The target was an ArnR1-like winged helix-turn-helix domain-containing protein from Archaeoglobales, possibly a single domain of it. Its site spanned a helical face, neighboring strands and a charged loop. The binder was an antibody Fv.

Target sequence: MPKKEKKSVLDYLDSYALQIMKPLKNGETTYSDLMIKSKLVRSNFNKRLGELLKLKLVRVAYSESKRRPFYSLTPAGKRILELLEEIERVYSEQVGELVNKQ

Starting design: VH: EVQLVQSGGGLVQPGRSLRLSCTASGFTFSTYGMSWVRQAPGKGLEWVGFIRTKADSYTTEYAASVKGRFTISRDDSKSIAYLQMNSLKTEDTAVYYCTRGGGKLDYWGQGTLVTVSS VL: DVVMTQSPLSLPVTPGEPASISCRSSQSLLVGDVVNVLDWYLQKPGQSPQLLIYLASNRASGVPDRFSGSGSGTDFTLKISRVEAEDVGVYYCMQNLEDSPPTFGPGTKVDIK

In silico complex, binder last:
Amino acid sequence: MPKKEKKSVLDYLDSYALQIMKPLKNGETTYSDLMIKSKLVRSNFNKRLGELLKLKLVRVAYSESKRRPFYSLTPAGKRILELLEEIERVYSEQVGELVNKQ
Amino acid sequence: EVQLVQSGGGLVQPGRSLRLSCTASGFTFSTYGMSWVRQAPGKGLEWVGFIRTKADSYTTEYAASVKGRFTISRDDSKSIAYLQMNSLKTEDTAVYYCTRGGGKLDYWGQGTLVTVSS
Amino acid sequence: DVVMTQSPLSLPVTPGEPASISCRSSQSLLVGDVVNVLDWYLQKPGQSPQLLIYLASNRASGVPDRFSGSGSGTDFTLKISRVEAEDVGVYYCMQNLEDSPPTFGPGTKVDIK
């Protein structure tokens, strides 16, 4: 019988995850603003946001000053975003001219 | 340590007014919204209202049962939240709690009894 | 307004045994298909309420891990894995949808039998 594989965090860190995490770089935001800034359709946004919450890369909490919930990066989420952005930067610097012309 | 200390309750006749005070310490009061919740004797909890911070122009929300009669305000320099209760009715008889926040209500004052009776 | 109900209204318990309290809402508390805006409070005899659980499943600071919250949409549960004598009191659920006034359930009185 095939062995059930453990899933890696890398299975969940795609461009959609990045589109959700990047807007959170500058602080917490509401659900609606995050979806708009992510440029994802609702179904993809909800799926990826749910995954990021389960991975504890994003957290949700009540705001100190308002009633509605806000989303923010956890410390791990901030660090992983930095690393993902570094990967994108290295690729763009080393290969990106060819990719951008395609 | 976070503390909310309440004062200003008492016995009043219907139609009269009272002002309740809630003095905060142990946290940065000006960055938190503040809520009021009441509990009639032997009954459950009822949300009364909420006041936002200066960043949101101190906007307020009220339960329908008190809207137009009660006013929530705050003095950030003194770290005090206020509940002004006008045109009091016998149905307003309750223990009144101030609480920190508008979402999760994570710290509560000791409660102040207001009795409205002729 | 969102109507909240709780079951049971009275819950006699034996210390060391599990306990479970149900909370139901007249409309979905699920915001953005991801977050349930449902909180739990405990009022011990003679005390002010204290926050136990926020956003359905997050324990507030200092709350023992024997308390857990679950559920989604309109049906929510608070569980105490092993009841202790200090857990007696009235448990309230509260919805906090921003577009409506917050409302509490009627409370569940937990008492030692």

All structures and binding outcomes here were computed, and none was measured in an assay. Numbering runs sequentially along each chain. Binder residues are marked VH or VL, and unmarked residues are the target's. Each candidate was made from, and compared with, the template, the best design up to that point.

## Candidate 1

VH Thr31Ala + VH Arg52Gln replaced residues that only grazed the loop, the threonine at Glu64 and Ser65 and the arginine at Ser65. Predicted binding was weaker. Both replacements stayed peripheral, and the contacts did not explain the loss.

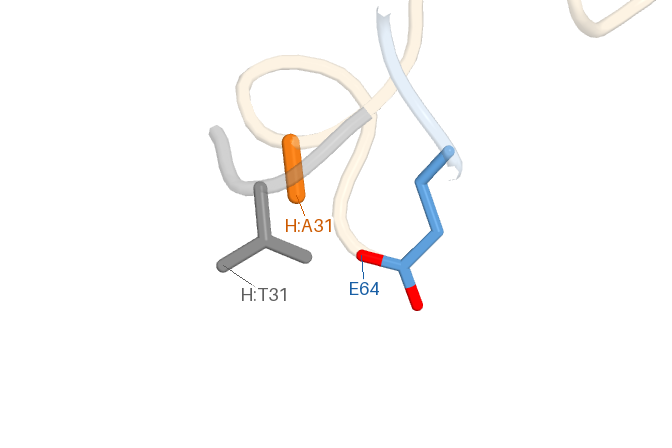
VH Thr31Ala near Glu64, with the old side chain gray, the new one orange and the target blue. The close-ups each come from a single predicted structure, whose polar contacts are dashed; some don't hold up in repeat predictions, and the text doesn't count them.

## Candidate 2

Next came VH Gly33Ala + VH Thr53Ser + VL Val34Phe. The glycine shared a backbone hydrogen bond with Glu64, the threonine lay against Ser65, and the valine against Asn46 and Leu49.

Predicted affinity rose, and all three changes entered the template. The alanine kept the backbone bond and added packing on Ser65, to which the serine now hydrogen-bonded. The phenylalanine extended its reach to Tyr31, Gly50 and Leu53. Better loop bonding or greater nonpolar burial could have been responsible.

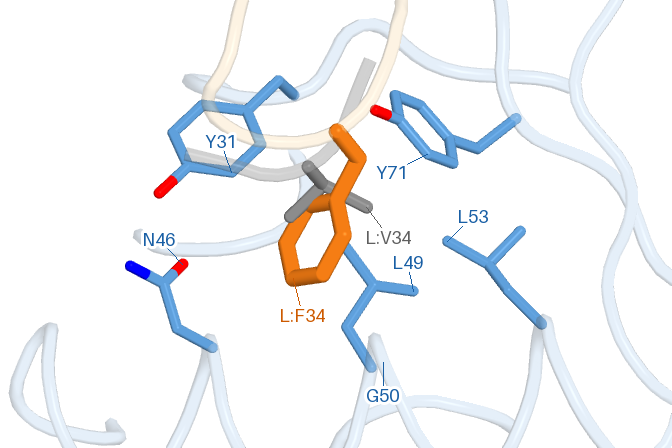
VL Val34Phe among Tyr31, Asn46, Leu49, Gly50 and Leu53.

## Candidate 3

VH Asp56Ser + VL Gly32Leu replaced an aspartate that bonded to Ser65 and formed a salt bridge with Lys66, and a glycine that brushed Tyr31 and Tyr71. This was a much poorer predicted binder. The leucine rested on Tyr31, but the serine scarcely reached the loop, suggesting that the lost charge pair mattered.

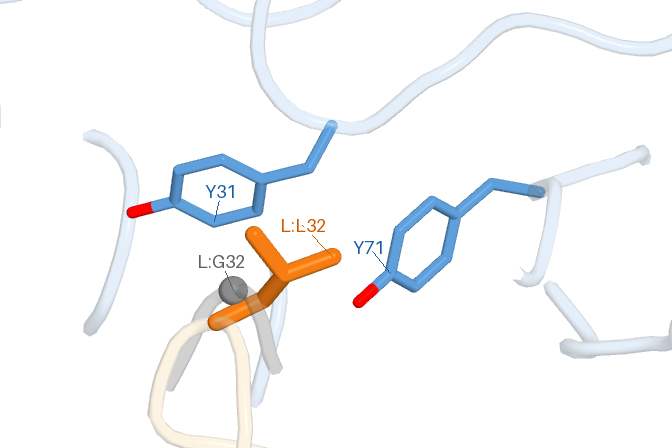
VL Gly32Leu beside Tyr31 and Tyr71.

## Candidate 4

In VL Phe34Asp + VL Val37Thr + VL Ser100Gln, the outgoing residues respectively covered the patch around Leu49, touched Pro69 and made a backbone bond to Arg67. Predicted affinity fell sharply. The latter two contacts survived, but the aspartate touched only Leu53, and VL Asp33 lost its bonds to Tyr31 and Arg42. A charge probably suited this largely nonpolar patch poorly.

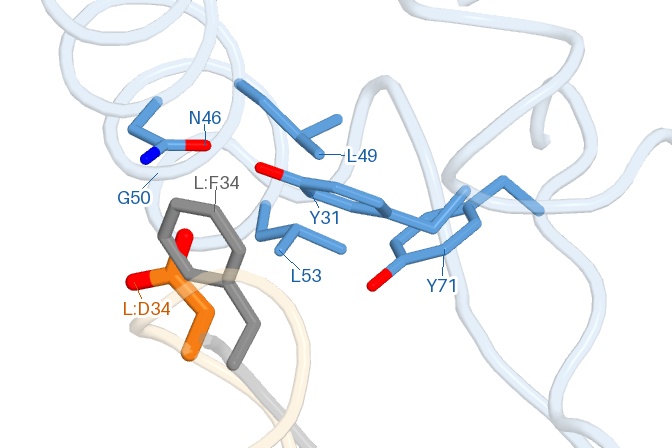
VL Phe34Asp with Tyr31, Asn46, Leu49 and Leu53.

## Candidate 5

VH Tyr32Leu + VL Phe34Gln + VL Ser100Val altered a hydrogen-bond partner of Glu64, the ring over Leu49 and the serine bonded to Arg67. The candidate was predicted to bind worse. The valine kept the backbone bond, and the glutamine retained much of the packing while bonding to the Asn46 backbone. However, Glu64 lost its bonds from both VH Tyr32 and VH Thr31, a plausible cost alongside the added polarity near Leu49.

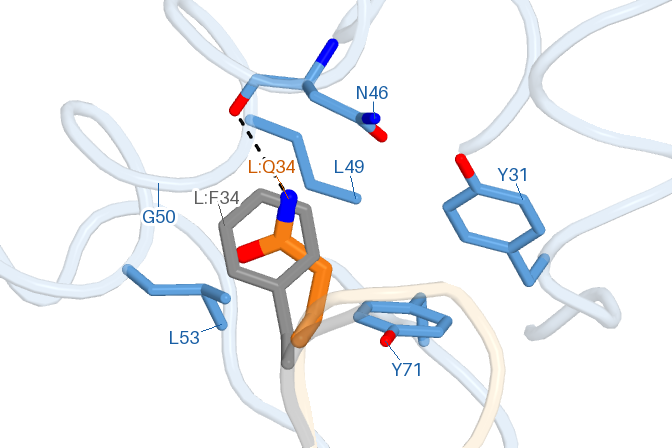
VL Phe34Gln with Tyr31, Asn46, Leu49 and Leu53.

## Candidate 6

The changes were VH Thr31Asn + VL Asp33Lys + VL Pro102Asp. The threonine bonded to Glu64, the aspartate to Tyr31, Arg42 and Asn46, and the proline lay against Arg67.

Predicted binding was far weaker. The asparagine and lysine lost their predecessors' bonds, and the lysine may have repelled Arg42. VL Asp102 formed a salt bridge with Arg67, but VH Glu61 and VL Asn96 released that arginine, so the new bridge seemed to be merely a trade.

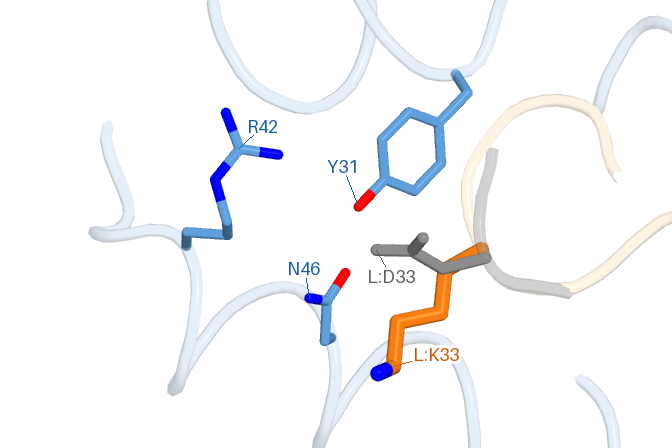
VL Asp33Lys with Tyr31, Arg42 and Asn46.

## Candidate 7

VH Gly102Arg + VL Leu97Val + VL Pro102Glu all bordered Arg67, which the glycine skimmed, the leucine bound through its backbone and the proline packed against. The combination was expected to hurt greatly. No reliable complex was modelled, so crowding beside the loop remained only a possible cause.

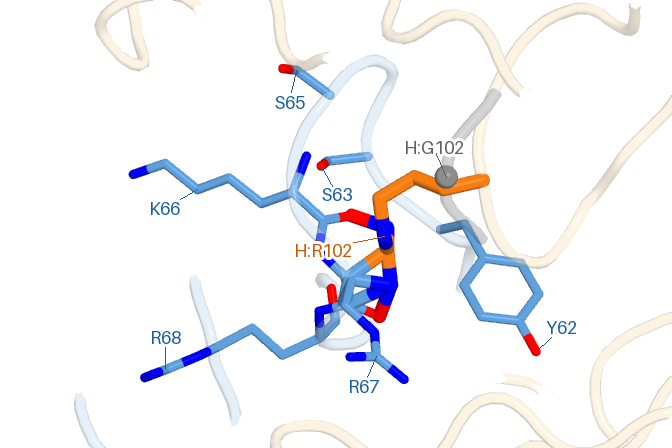
VH Gly102Arg near Tyr62, Lys66, Arg67 and Arg68.

## Candidate 8

VH Asp56Glu + VL Leu55Ala + VL Glu98Gly replaced the partner of Ser65 and Lys66, a leucine covering Val60, Ala61 and Tyr62, and a glutamate contacting Arg67 and Arg68. Predicted affinity fell steeply, and the binder's placement became uncertain. Trimming two contacting side chains while lengthening the third may have removed too much support.

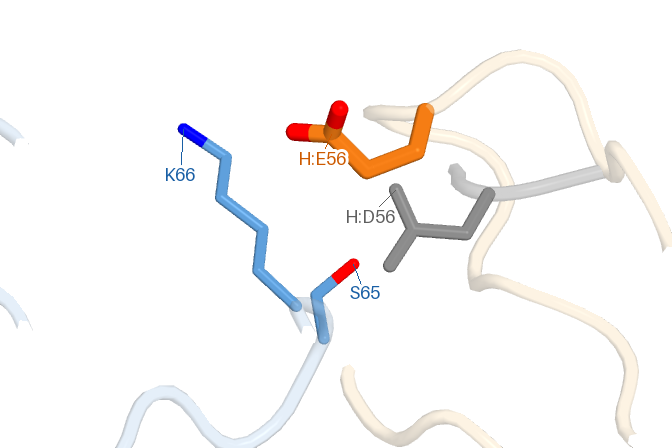
VH Asp56Glu beside Ser65 and Lys66.

## Candidate 9

With VH Lys104Leu + VL Gly32Ser, the residues replaced were a lysine lying on Tyr62 and the glycine near Tyr31 and Tyr71. The result was a poorer predicted binder. The leucine still met Tyr62, while the serine touched Tyr31 and made a backbone bond to Arg42. Neighboring VL Asp33 lost its hydrogen bonds to Tyr31 and Asn46, perhaps outweighing those gains.

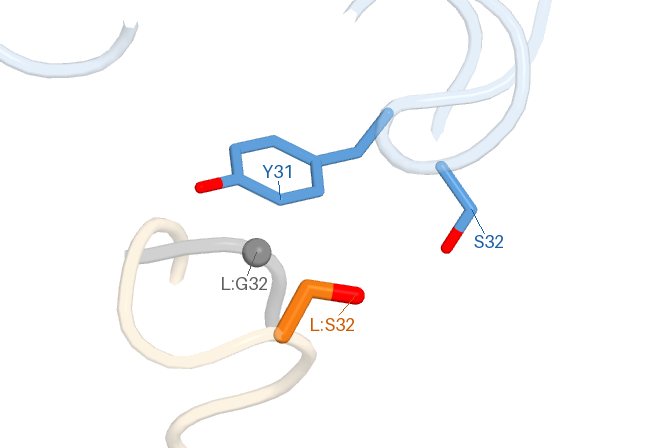
VL Gly32Ser near the target's Tyr31 and Ser32.

## Candidate 10

VH Lys104Leu + VL Phe34Lys + VL Tyr54Phe changed two residues flanking Tyr62 and the ring over Leu49. Predicted binding was much weaker. The leucine held its contact, but VL Phe54 only grazed Tyr62. VL Lys34 met Tyr31 and Asn46 while leaving Leu49 and Leu53, again suggesting that charge fitted badly there.

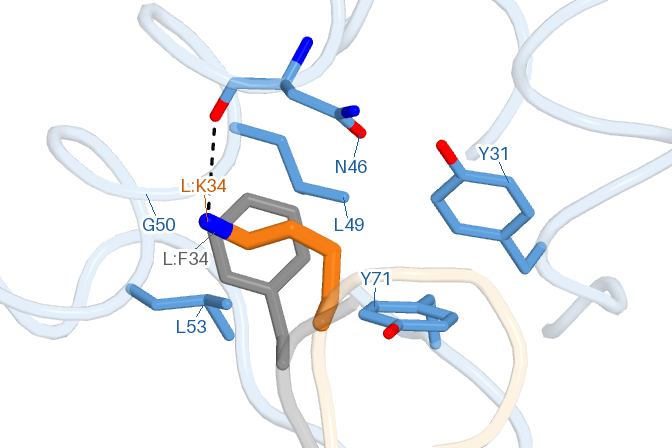
VL Phe34Lys with Tyr31, Asn46, Leu49 and Leu53.

## Candidate 11

VH Tyr32Lys + VH Lys104Tyr exchanged the residues contacting Glu64 and Tyr62, respectively. The design was predicted to bind far worse. The new tyrosine lay on Tyr62, but the lysine hardly reached Glu64, and VH Thr31 and VH Ser53 lost their loop bonds. VH Asp106 now sat close to Glu64, a repulsion that VH Lys104 may previously have tempered.

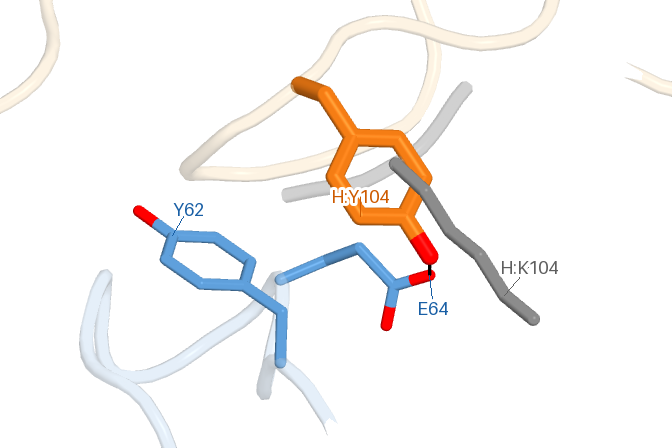
VH Lys104Tyr with Tyr62 and Glu64.

## Candidate 12

VH Phe50Leu + VH Ser53Val replaced a ring against Arg67 and a serine bonded to Ser65. Predicted affinity was essentially unchanged, and the template was kept. The leucine still met Arg67, and the valine packed against Ser65, so the lost hydrogen bonds appeared dispensable in this combination.

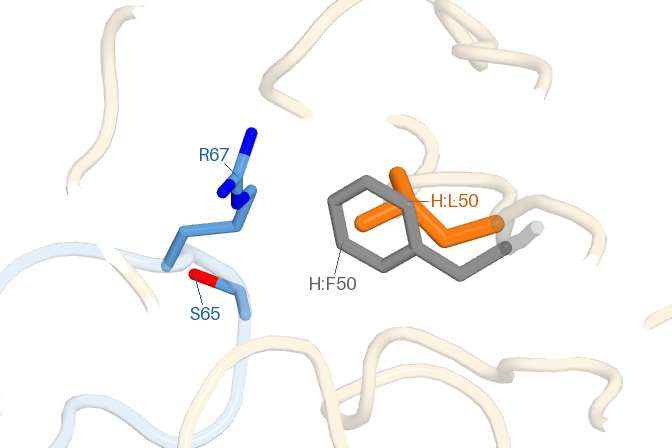
VH Phe50Leu with Ser65 and Arg67.

## Candidate 13

In VH Tyr32Ser + VH Gly103Arg, the old tyrosine held Glu64 and the glycine lightly touched Tyr62, Lys66 and Arg67. Predicted binding weakened greatly, with no dependable arrangement of the complex. Serine may have been too short for Glu64, and arginine too bulky and positive beside the basic residues.

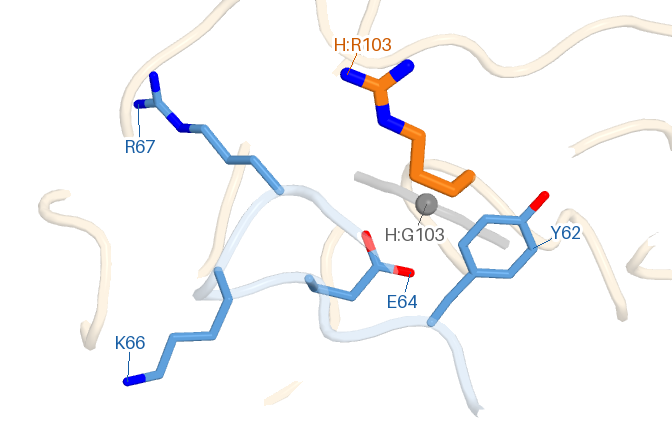
VH Gly103Arg near Tyr62, Glu64, Lys66 and Arg67.

## Candidate 14

VL Gly32Asp + VL Phe34Leu replaced the glycine skirting Tyr31 and Tyr71 and the ring over Leu49. This candidate was predicted to bind better and became the template.

The aspartate packed against both tyrosines and hydrogen-bonded to Tyr71, while VL Asp33 kept its bonds. The leucine contacted only Leu49, which suggested that nonpolar character mattered more there than broad coverage. Neither change was tested alone.

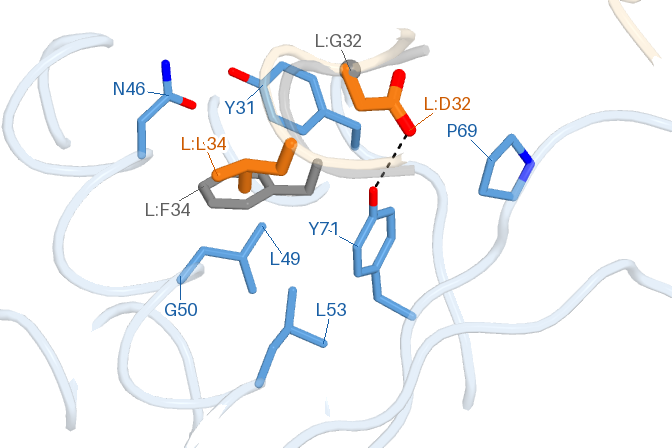
VL Gly32Asp + VL Phe34Leu with Tyr31, Asn46, Leu49 and Tyr71.

## Candidate 15

VH Thr31Arg + VL Asn96Gln altered a threonine bonded to Glu64 and an asparagine that touched Tyr62 and bonded to Arg67. Predicted binding stayed about level, and neither change was retained. The glutamine reproduced both contacts. The arginine only brushed Glu64, and VH Tyr32 also lost its bond there, so those hydrogen bonds seemed inessential in this template.

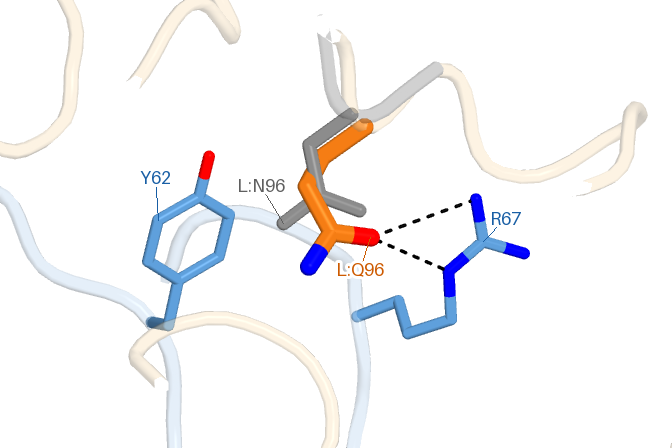
VL Asn96Gln with Tyr62 and Arg67.

## The final design

Candidate 14 was the best overall, with a confidently modelled interface and far stronger predicted binding than the start. Its net changes were VH Gly33Ala + VH Thr53Ser + VL Gly32Asp + VL Val34Leu.

Final sequence: VH: EVQLVQSGGGLVQPGRSLRLSCTASGFTFSTYAMSWVRQAPGKGLEWVGFIRSKADSYTTEYAASVKGRFTISRDDSKSIAYLQMNSLKTEDTAVYYCTRGGGKLDYWGQGTLVTVSS VL: DVVMTQSPLSLPVTPGEPASISCRSSQSLLVDDLVNVLDWYLQKPGQSPQLLIYLASNRASGVPDRFSGSGSGTDFTLKISRVEAEDVGVYYCMQNLEDSPPTFGPGTKVDIK

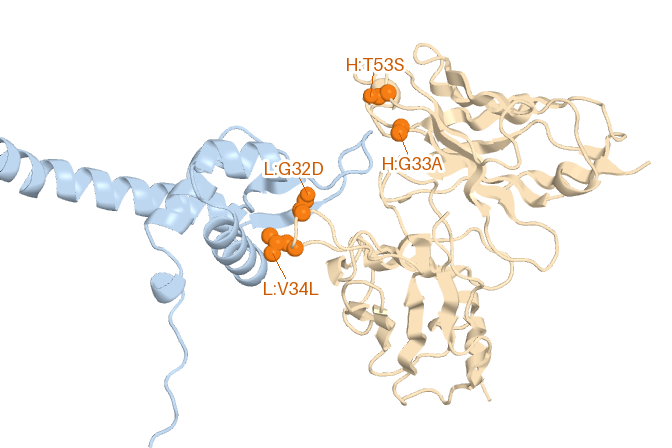
The final complex, with the target pale blue, the binder pale orange and side chains differing from the start as orange spheres.

On the helical side, the predictions favored aspartates at VL 32 and VL 33 to engage Tyr71, Tyr31, Arg42 and Asn46, with a nonpolar VL 34 against Leu49. VL Val35, VL Tyr54, VL Leu55 and VH Lys104 covered the surface around Val60 and Tyr62, and VL Asp39 bonded to Tyr62.

At the loop, they favored VH Tyr32 and a small VH 33 beside Glu64, VH Asp56 opposite Lys66, and VL Glu98 opposite Arg68. Arg67 was held by VL Asn96, VL Pro102 and the backbone between them.

The predictions argued against polar or charged residues at VL 34, charge reversal at VL 33, acids at VL 102, replacing VH Tyr32, VH Asp56 or VH Lys104, and arginine in place of VH Gly102 or VH Gly103. Because changes always came in groups, these single-position preferences remained inferences.